# Fitting a nanobody to the strands of a Lachnospiraceae sporulation protein

The site on this sporulation protein from a Lachnospiraceae bacterium posed a problem of mixed chemistry. Its strands and adjoining loops placed aromatic and aliphatic side chains close to charged ones. A binder had to cover nonpolar surface while finding partners for any polar groups that it took out of water.

Target sequence: MKRKPISYVSEHFNLPQDIINGACIVTSYGNRYVYIENYKGIMEYTDDFIRIQGKNCKVLIKGKSLSIYYYGDNDMRVDGKIESVNYTI

Starting nanobody (VHH): QVQLQESGGGLVQAGGSLRLSCAASGRTDYILAMGWFRQAPGKEREFVAAIEKFLGTTKYVDSVKGRFTISRDNSKNTVYLEMNSLKPEDTAVYYCGAKRSSLLEDLTPEQMDYWGQGTQVTVSS

The two are predicted to dock like this:
């Protein structure tokens, strides 16, 4: 599975402004990889779950052997055996 | 668990400089931010400076901005506090703190997961 730059997708599809400006953008590739954009940081990080603070939302990723493959200014990739991705308010 | 060991405290004249270090050991892969708090006699422990693991974003209390610099050794779980232009008001026990969150909002002692034993900094007039 090839990594896809999230910013490229946003530029080509003219996504709704409220998604681009505020919402976490979560892209799952099967149960192996999750890309997250528009986050402020990580609230909690363990092998079993990663809790991410967005501007308008929180994202909880649960699974096994979870790790952060990379963490950039505007996107990151979580690897592992992904069991669920939940939004919490 | 996680152990934090501070070093570098001491006695210095006003206007002088000190460099504090805090080394983290143990289960450090889950430490996403580290920082410094201080406690003067009869006062509550207060936030001084913090740095988060991923981007190196820093935050300072207003009273130390421009005088103190926090930094992190990216290859080690060690943070430093370079303190310049020290004032008698900076006299306190300085505590290293660490937390499992990378967020630097609302830094209070209650938000830290681990603490060191503290190192005394005394600034004489």

All structures and binding outcomes here were computed, and none was measured in an assay. Residues are numbered sequentially along each chain, without an antibody numbering scheme.

In the starting model, Y30 and L32 of the binder's CDR1 loop lay against target Y45, while F54 and L55 of CDR2 met target Y71. CDR3 ran along target residues K40 to M43. Each round tested a mutation on the running best, initially this design.

## Round 1: F54R

Binding under F54R was predicted to improve. In CDR2, F54 had rested on target I42, I68 and Y71, whereas arginine kept only Y71. Elsewhere, binder L32 came to lie against Y71 and binder E52 formed a hydrogen bond to it, although a few contacts lapsed, including the hydrogen bond from binder Y30 to target D47.

Arginine can lie along an aromatic ring while keeping its charge hydrated, and it may have let its neighbours gather around Y71. F54R was carried forward.

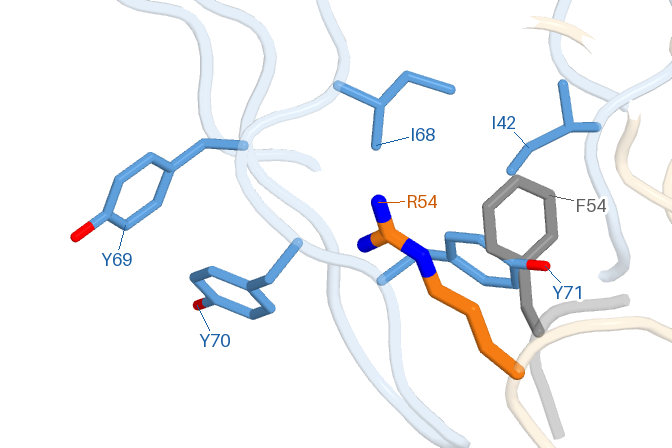
F54R is shown near target I42, I68 and Y71, with the old side chain in gray, the new one in orange and target residues in blue. Each close-up shows one of several predicted models, with close polar atoms joined by dashes; the text counts only contacts that most of the models share.

## Round 2: Y30N

For Y30N, the prediction was strongly unfavorable. The CDR1 tyrosine had spread across target Y45, T46 and D47, and with asparagine the binder could no longer be placed reliably. A small amide offers much less surface than a ring, so lost packing was a plausible cause. The running best stood.

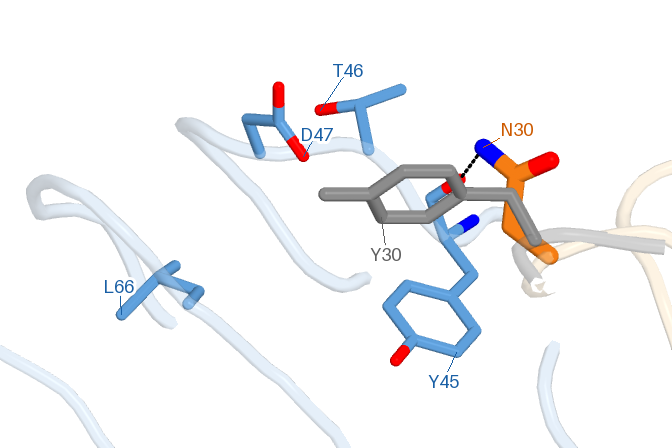
Y30N is shown beside target Y45, T46 and D47.

## Round 3: L55R

In comparison to the running best, the binder carrying L55R showed a loss of predicted affinity. L55 in CDR2 had touched target G72. Arginine instead leaned on target D73 and donated hydrogen bonds to the backbones of target K40 and D73, while binder R54 gained one to the backbone of target Y71.

The added bonds did not explain the decline, though they may have failed to repay the cost of drawing a charged group out of water. Leucine was retained.

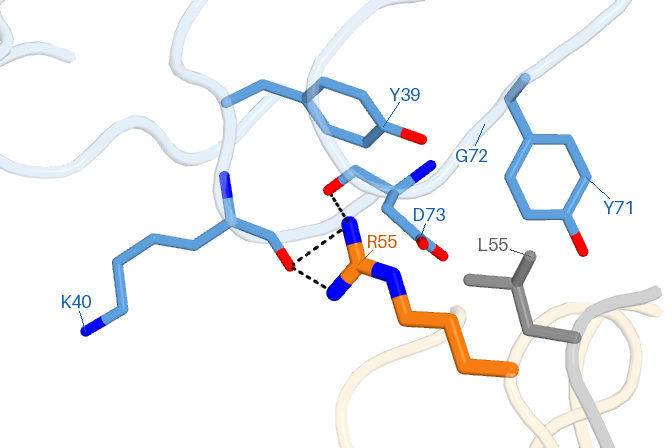
L55R is shown among target K40, G72 and D73.

## Round 4: S102N

The S102N variant was expected to bind more strongly than the running best. The CDR3 serine had paired backbone to backbone with target I42 and made a further hydrogen bond to that residue's main chain. Asparagine preserved this arrangement and also packed against I42. Elsewhere, binder D29 bonded to target Y45 and binder R54 reached target Y39, while binder E52 lost its bond to target Y71.

The slightly larger polar side chain seemed to add surface without disturbing the backbone pairing. S102N joined F54R in the running best.

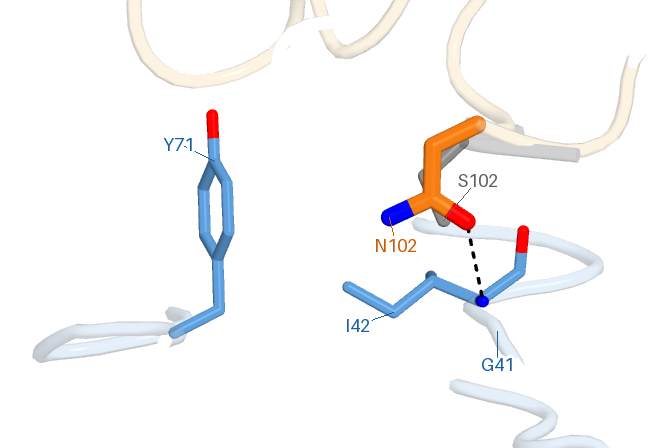
S102N is shown alongside target G41, I42 and Y71.

## Round 5: K53I

Following K53I, modelled binding was essentially unaltered. Lysine and isoleucine alike only grazed target Y71 from this CDR2 position. Binder E52 regained Y71, while binder D29 and R54 lost their hydrogen bonds to target Y45 and Y39, respectively.

Exchanging a charge for a branched hydrocarbon probably mattered little because the position lay at the margin of the interface. The mutation was not adopted.

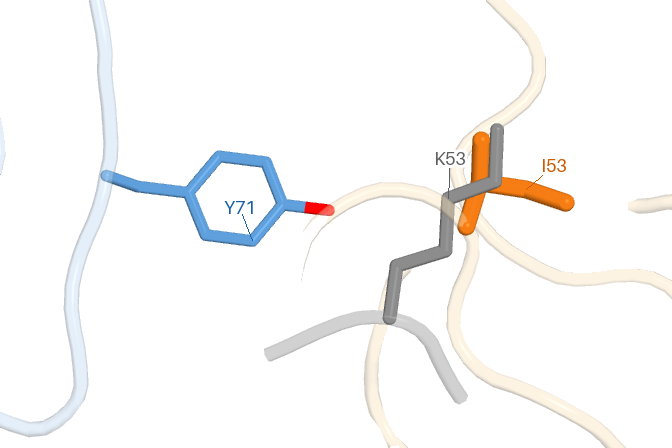
K53I is shown near target Y71.

## Round 6: Y30N

Versus the running best, which now contained N102, the Y30N variant was predicted to be by far the weaker binder. The tyrosine had covered target Y45 and T46, and its replacement again left no dependable model of the complex. The improvement in CDR3 apparently could not compensate for removing this ring, so Y30 stayed.

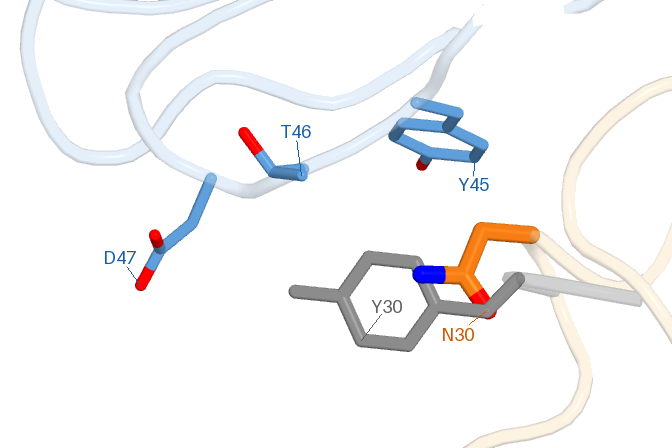
Y30N is laid onto the earlier design's pose, beside target Y45, T46 and D47.

## Round 7: L55R

Predicted binding under L55R was severely impaired on this background. Leucine and arginine both lay against target D73, but arginine formed no salt bridge with it. Binder D29 and R54 lost their hydrogen bonds to target Y45 and Y39, and binder E52 gained one to target Y71.

Similar shifts had been harmless in round 5, so the contacts did not account for the size of the loss. A nearby acid was evidently not enough to make arginine suitable here, and the mutation was discarded.

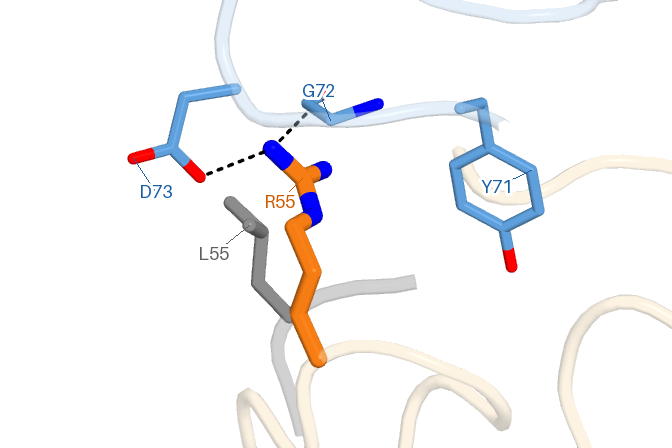
L55R is shown near target Y71, G72 and D73, with the old binder laid onto the new pose.

## Round 8: R100E

R100E was computed to be highly unfavorable for binding. R100 in CDR3 had packed on target Y45 and shared a main-chain hydrogen bond with it. The glutamate variant had no well-defined placement on the target.

The mutation shortened the side chain and reversed its charge near target E44, so lost packing and repulsion could both have contributed. Arginine was kept.

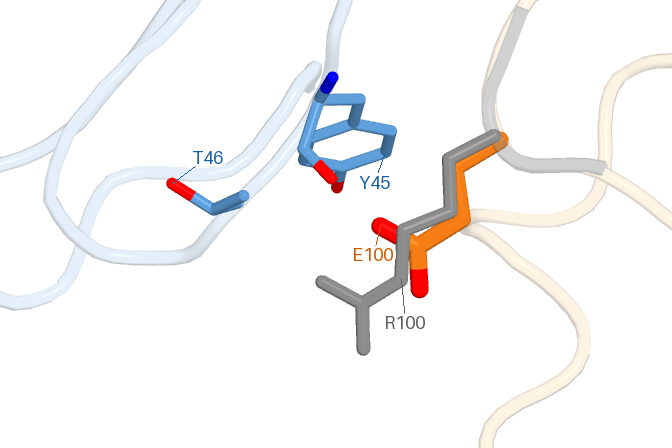
R100E is laid onto the earlier design's pose, next to target Y45 and T46.

## Round 9: L103E

Compared with the running best, the binder carrying L103E suffered a large loss of computed affinity. The CDR3 leucine had lain over target G41 and M43, and with glutamate the binding geometry became uncertain.

Glycine and methionine offer a surface that a hydrocarbon can cover cheaply. A carboxylate there would presumably give up water and receive little in return, even with target K40 nearby. L103 remained.

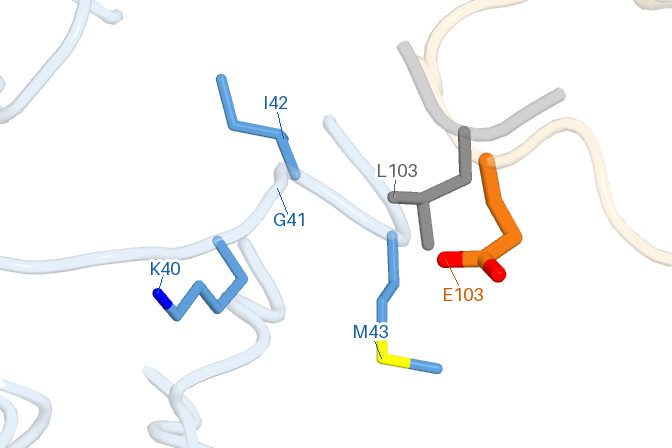
L103E is shown against target K40, G41, I42 and M43.

## Round 10: R100Y

The R100Y variant was expected to bind more weakly than the running best. Tyrosine only brushed target I42, E44 and Y45, losing both the packing and the backbone bond that arginine had made with Y45. Contacts elsewhere shifted much as in round 5.

The penalty was smaller than with glutamate, consistent with a neutral residue avoiding repulsion but still lacking arginine's flexible reach and positive charge. The running best was unchanged.

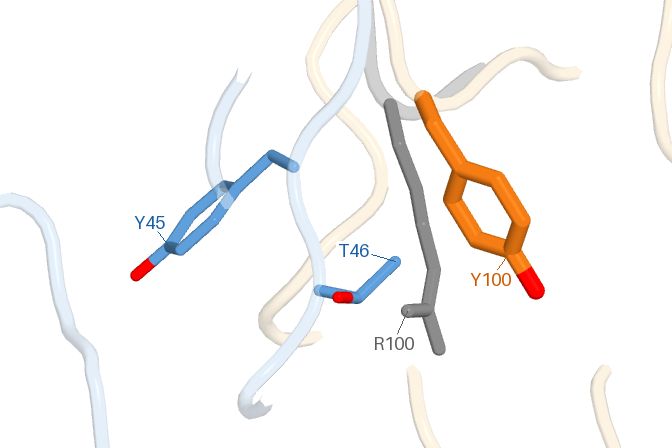
R100Y is shown next to target Y45 and T46.

## Round 11: S101H

Following S101H, predicted binding was sharply reduced. S101 in CDR3 had hydrogen-bonded to the backbones of target I42 and M43 while nestling against M43. No trustworthy pose emerged with histidine.

Serine can bring a hydroxyl very close to another chain's backbone, and an imidazole ring was probably too bulky for that space. Serine was retained.

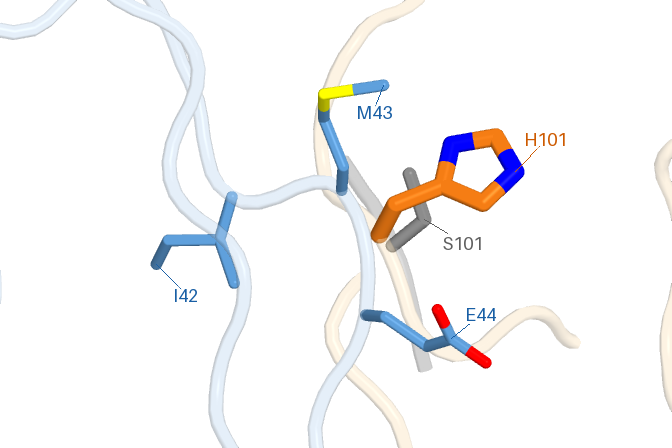
S101H is shown beside target I42, M43 and E44.

## Round 12: Y30V

Against the running best, the Y30V variant was modelled as a much weaker binder. The tyrosine had packed on target Y45 and T46, whereas the valine variant could not be positioned with confidence. Since valine is nonpolar but short, the result suggested that hydrophobicity alone could not replace the ring's breadth. The mutation was dropped.

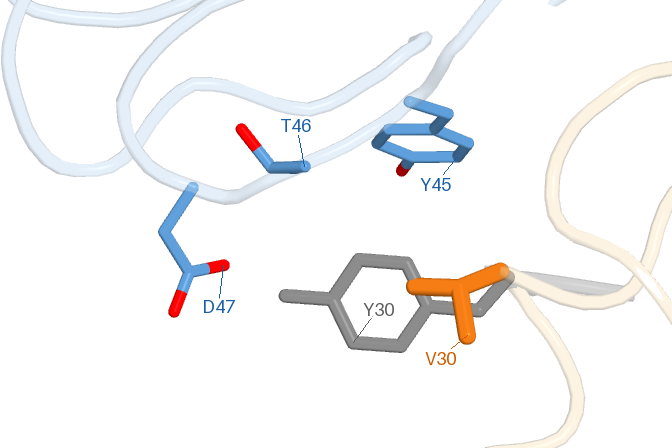
Y30V is shown near target Y45, T46 and D47.

## Round 13: D29K

Binding under D29K was computed to improve. The CDR1 aspartate had accepted a hydrogen bond from target Y45, while lysine made only glancing contact with target Y45 and S67. Binder Y30 regained target D47 and binder E52 regained target Y71, as binder R54 left target Y39.

Much the same rearrangement had brought no benefit in round 5, so direct contacts explained little. Replacing a negative charge with a positive one in the vicinity of target D47 may have helped at longer range. D29K was carried forward with F54R and S102N.

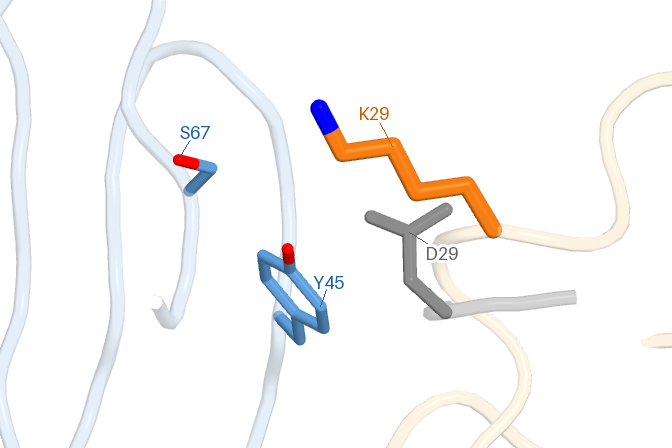
D29K is shown near target Y45 and S67.

## Round 14: Y30N

On the background containing K29, the prediction for Y30N was strongly unfavorable. This time the complex could be modelled. Asparagine packed on target Y45 and bonded to its backbone, but lacked the tyrosine's contacts with target T46 and D47. Binder K29 formed a salt bridge with D47, while binder E52 and R54 lost hydrogen bonds to target Y71.

The new polar contacts apparently could not make up for the missing ring and the changes at CDR2. Y30 was kept.

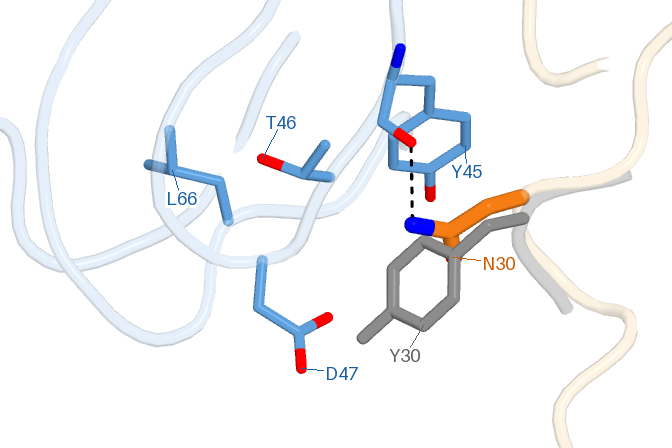
Y30N is shown with target Y45, T46, D47 and L66.

## Round 15: E52Y

Relative to the running best, the binder carrying E52Y showed a steep fall in predicted affinity. E52 in CDR2 had both packed against and hydrogen-bonded to target Y71, whereas tyrosine found no lasting contact with the target. Binder R54 also lost its backbone bond to Y71, and binder L103 exchanged target I42 for target Q53.

A carboxylate is a good acceptor for a tyrosine hydroxyl. The bulky ring removed that partner and may have displaced its neighbours. The mutation was not kept.

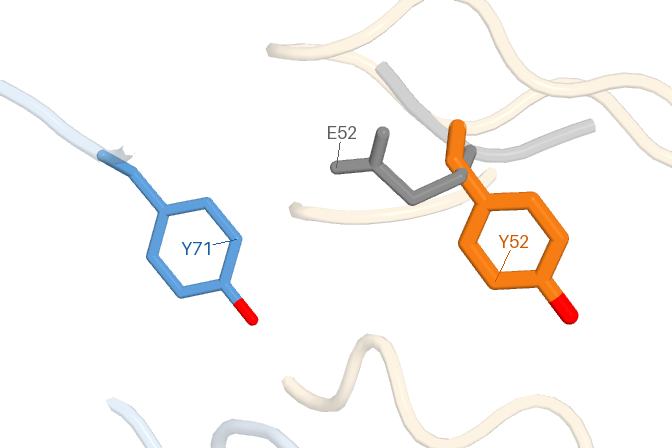
E52Y is shown near target Y71.

## Round 16: L32I

The L32I variant was expected to show weaker binding than the running best. From CDR1, leucine had bridged target I42, Y45 and Y71. Isoleucine held I42 and Y45 but missed Y71, and binder L103 lost touch with I42.

Because the two residues are isomers, the difference probably lay in shape, with isoleucine branching closer to the backbone. Leucine stayed.

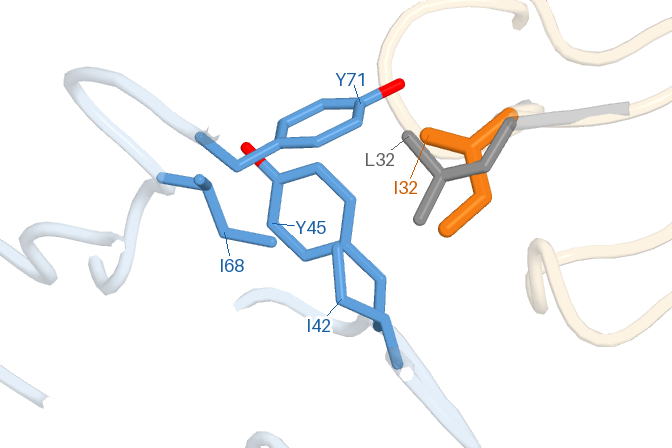
L32I is shown among target I42, Y45, I68 and Y71.

## Round 17: Y30R

Following Y30R, computed binding was greatly reduced. Tyrosine had covered target Y45, T46 and D47, and the arginine variant yielded no reliable arrangement. Neither length nor a charge complementary to D47 was enough. Together with asparagine and valine, this pointed to a need for a broad, rigid ring, and Y30 was retained.

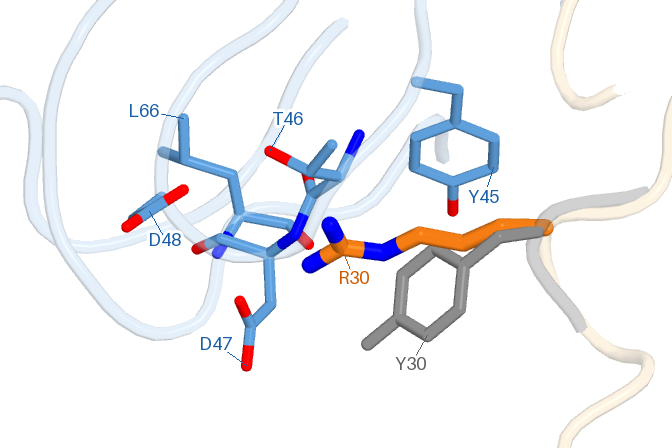
Y30R is laid onto the earlier design's pose, near target Y45, T46, D47 and D48.

## Round 18: N102P

Versus the running best, the N102P variant was predicted to be a far weaker binder. N102 had paired with the backbone of target I42 and packed against that residue. With proline, the binder's position was unresolved.

Proline lacks a backbone NH and restricts the chain's conformation, so it probably disrupted the pairing that serine and asparagine had both supported. Asparagine was kept.

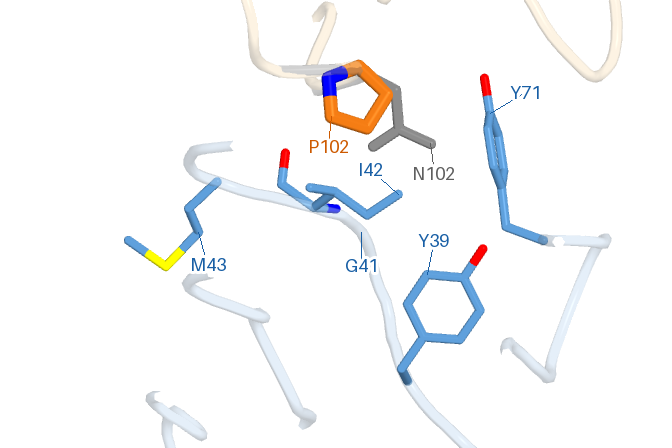
N102P is laid onto the earlier design's pose, beside target G41, I42 and M43.

## Round 19: E52D

Predicted binding under E52D was about the same as before. Aspartate reproduced both the hydrogen bond and the packing that glutamate had made with target Y71. Set beside E52Y, this suggested that the carboxylate mattered more than the exact length of its side chain. With no clear gain, E52 remained.

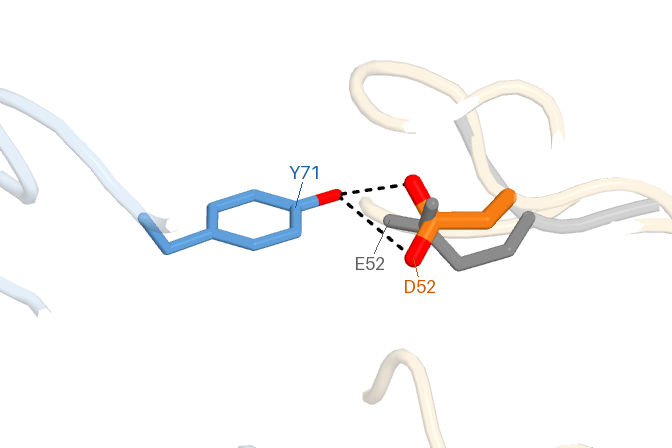
E52D is shown next to target Y71.

## The final design and what the site favored

The best design overall carried D29K+F54R+S102N. It was predicted to bind far better than the starting nanobody, with a confidently modelled interface.

Final sequence: QVQLQESGGGLVQAGGSLRLSCAASGRTKYILAMGWFRQAPGKEREFVAAIEKRLGTTKYVDSVKGRFTISRDNSKNTVYLEMNSLKPEDTAVYYCGAKRSNLLEDLTPEQMDYWGQGTQVTVSS

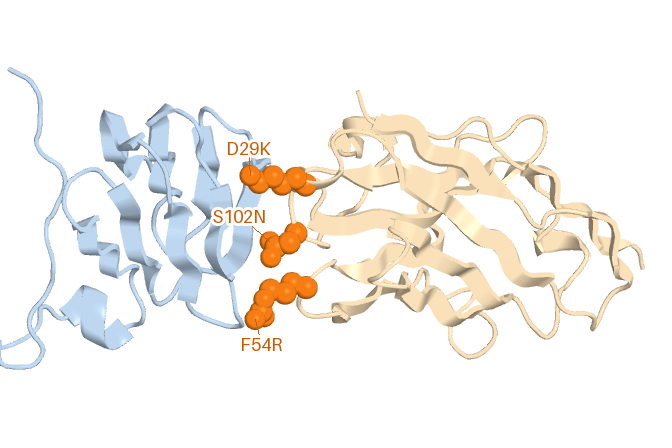
The final complex is shown with the target in pale blue, the binder in pale orange and the side chains that differ from the start as orange spheres.

In CDR1, the predictions favored tyrosine at position 30 over target Y45, T46 and D47, and leucine at 32 between target I42, Y45 and Y71. Lysine was preferred to aspartate at 29. Binder R27 formed a salt bridge with D47 in the final model, although it was never varied.

In CDR2, they favored a group built around target Y71: an acid of either length at 52, arginine at 54 and leucine at 55. Position 53 accepted lysine or isoleucine.

In CDR3, they favored close pairing with the target's backbone. This called for arginine at 100, which finally bonded to target Y45 and formed a salt bridge with target E44, a small serine at 101, asparagine at 102 against target I42, and a nonpolar leucine at 103 over target G41 to M43.

The predictions weighed against removing the ring at binder position 30, altering the branching at 32, placing rings at 52, 100 or 101, and introducing arginine at 55, glutamate at 100 or 103, or proline at 102. On this site they favored snug packing and intact backbone pairing, and extra hydrogen bonds alone were a poor guide to improvement.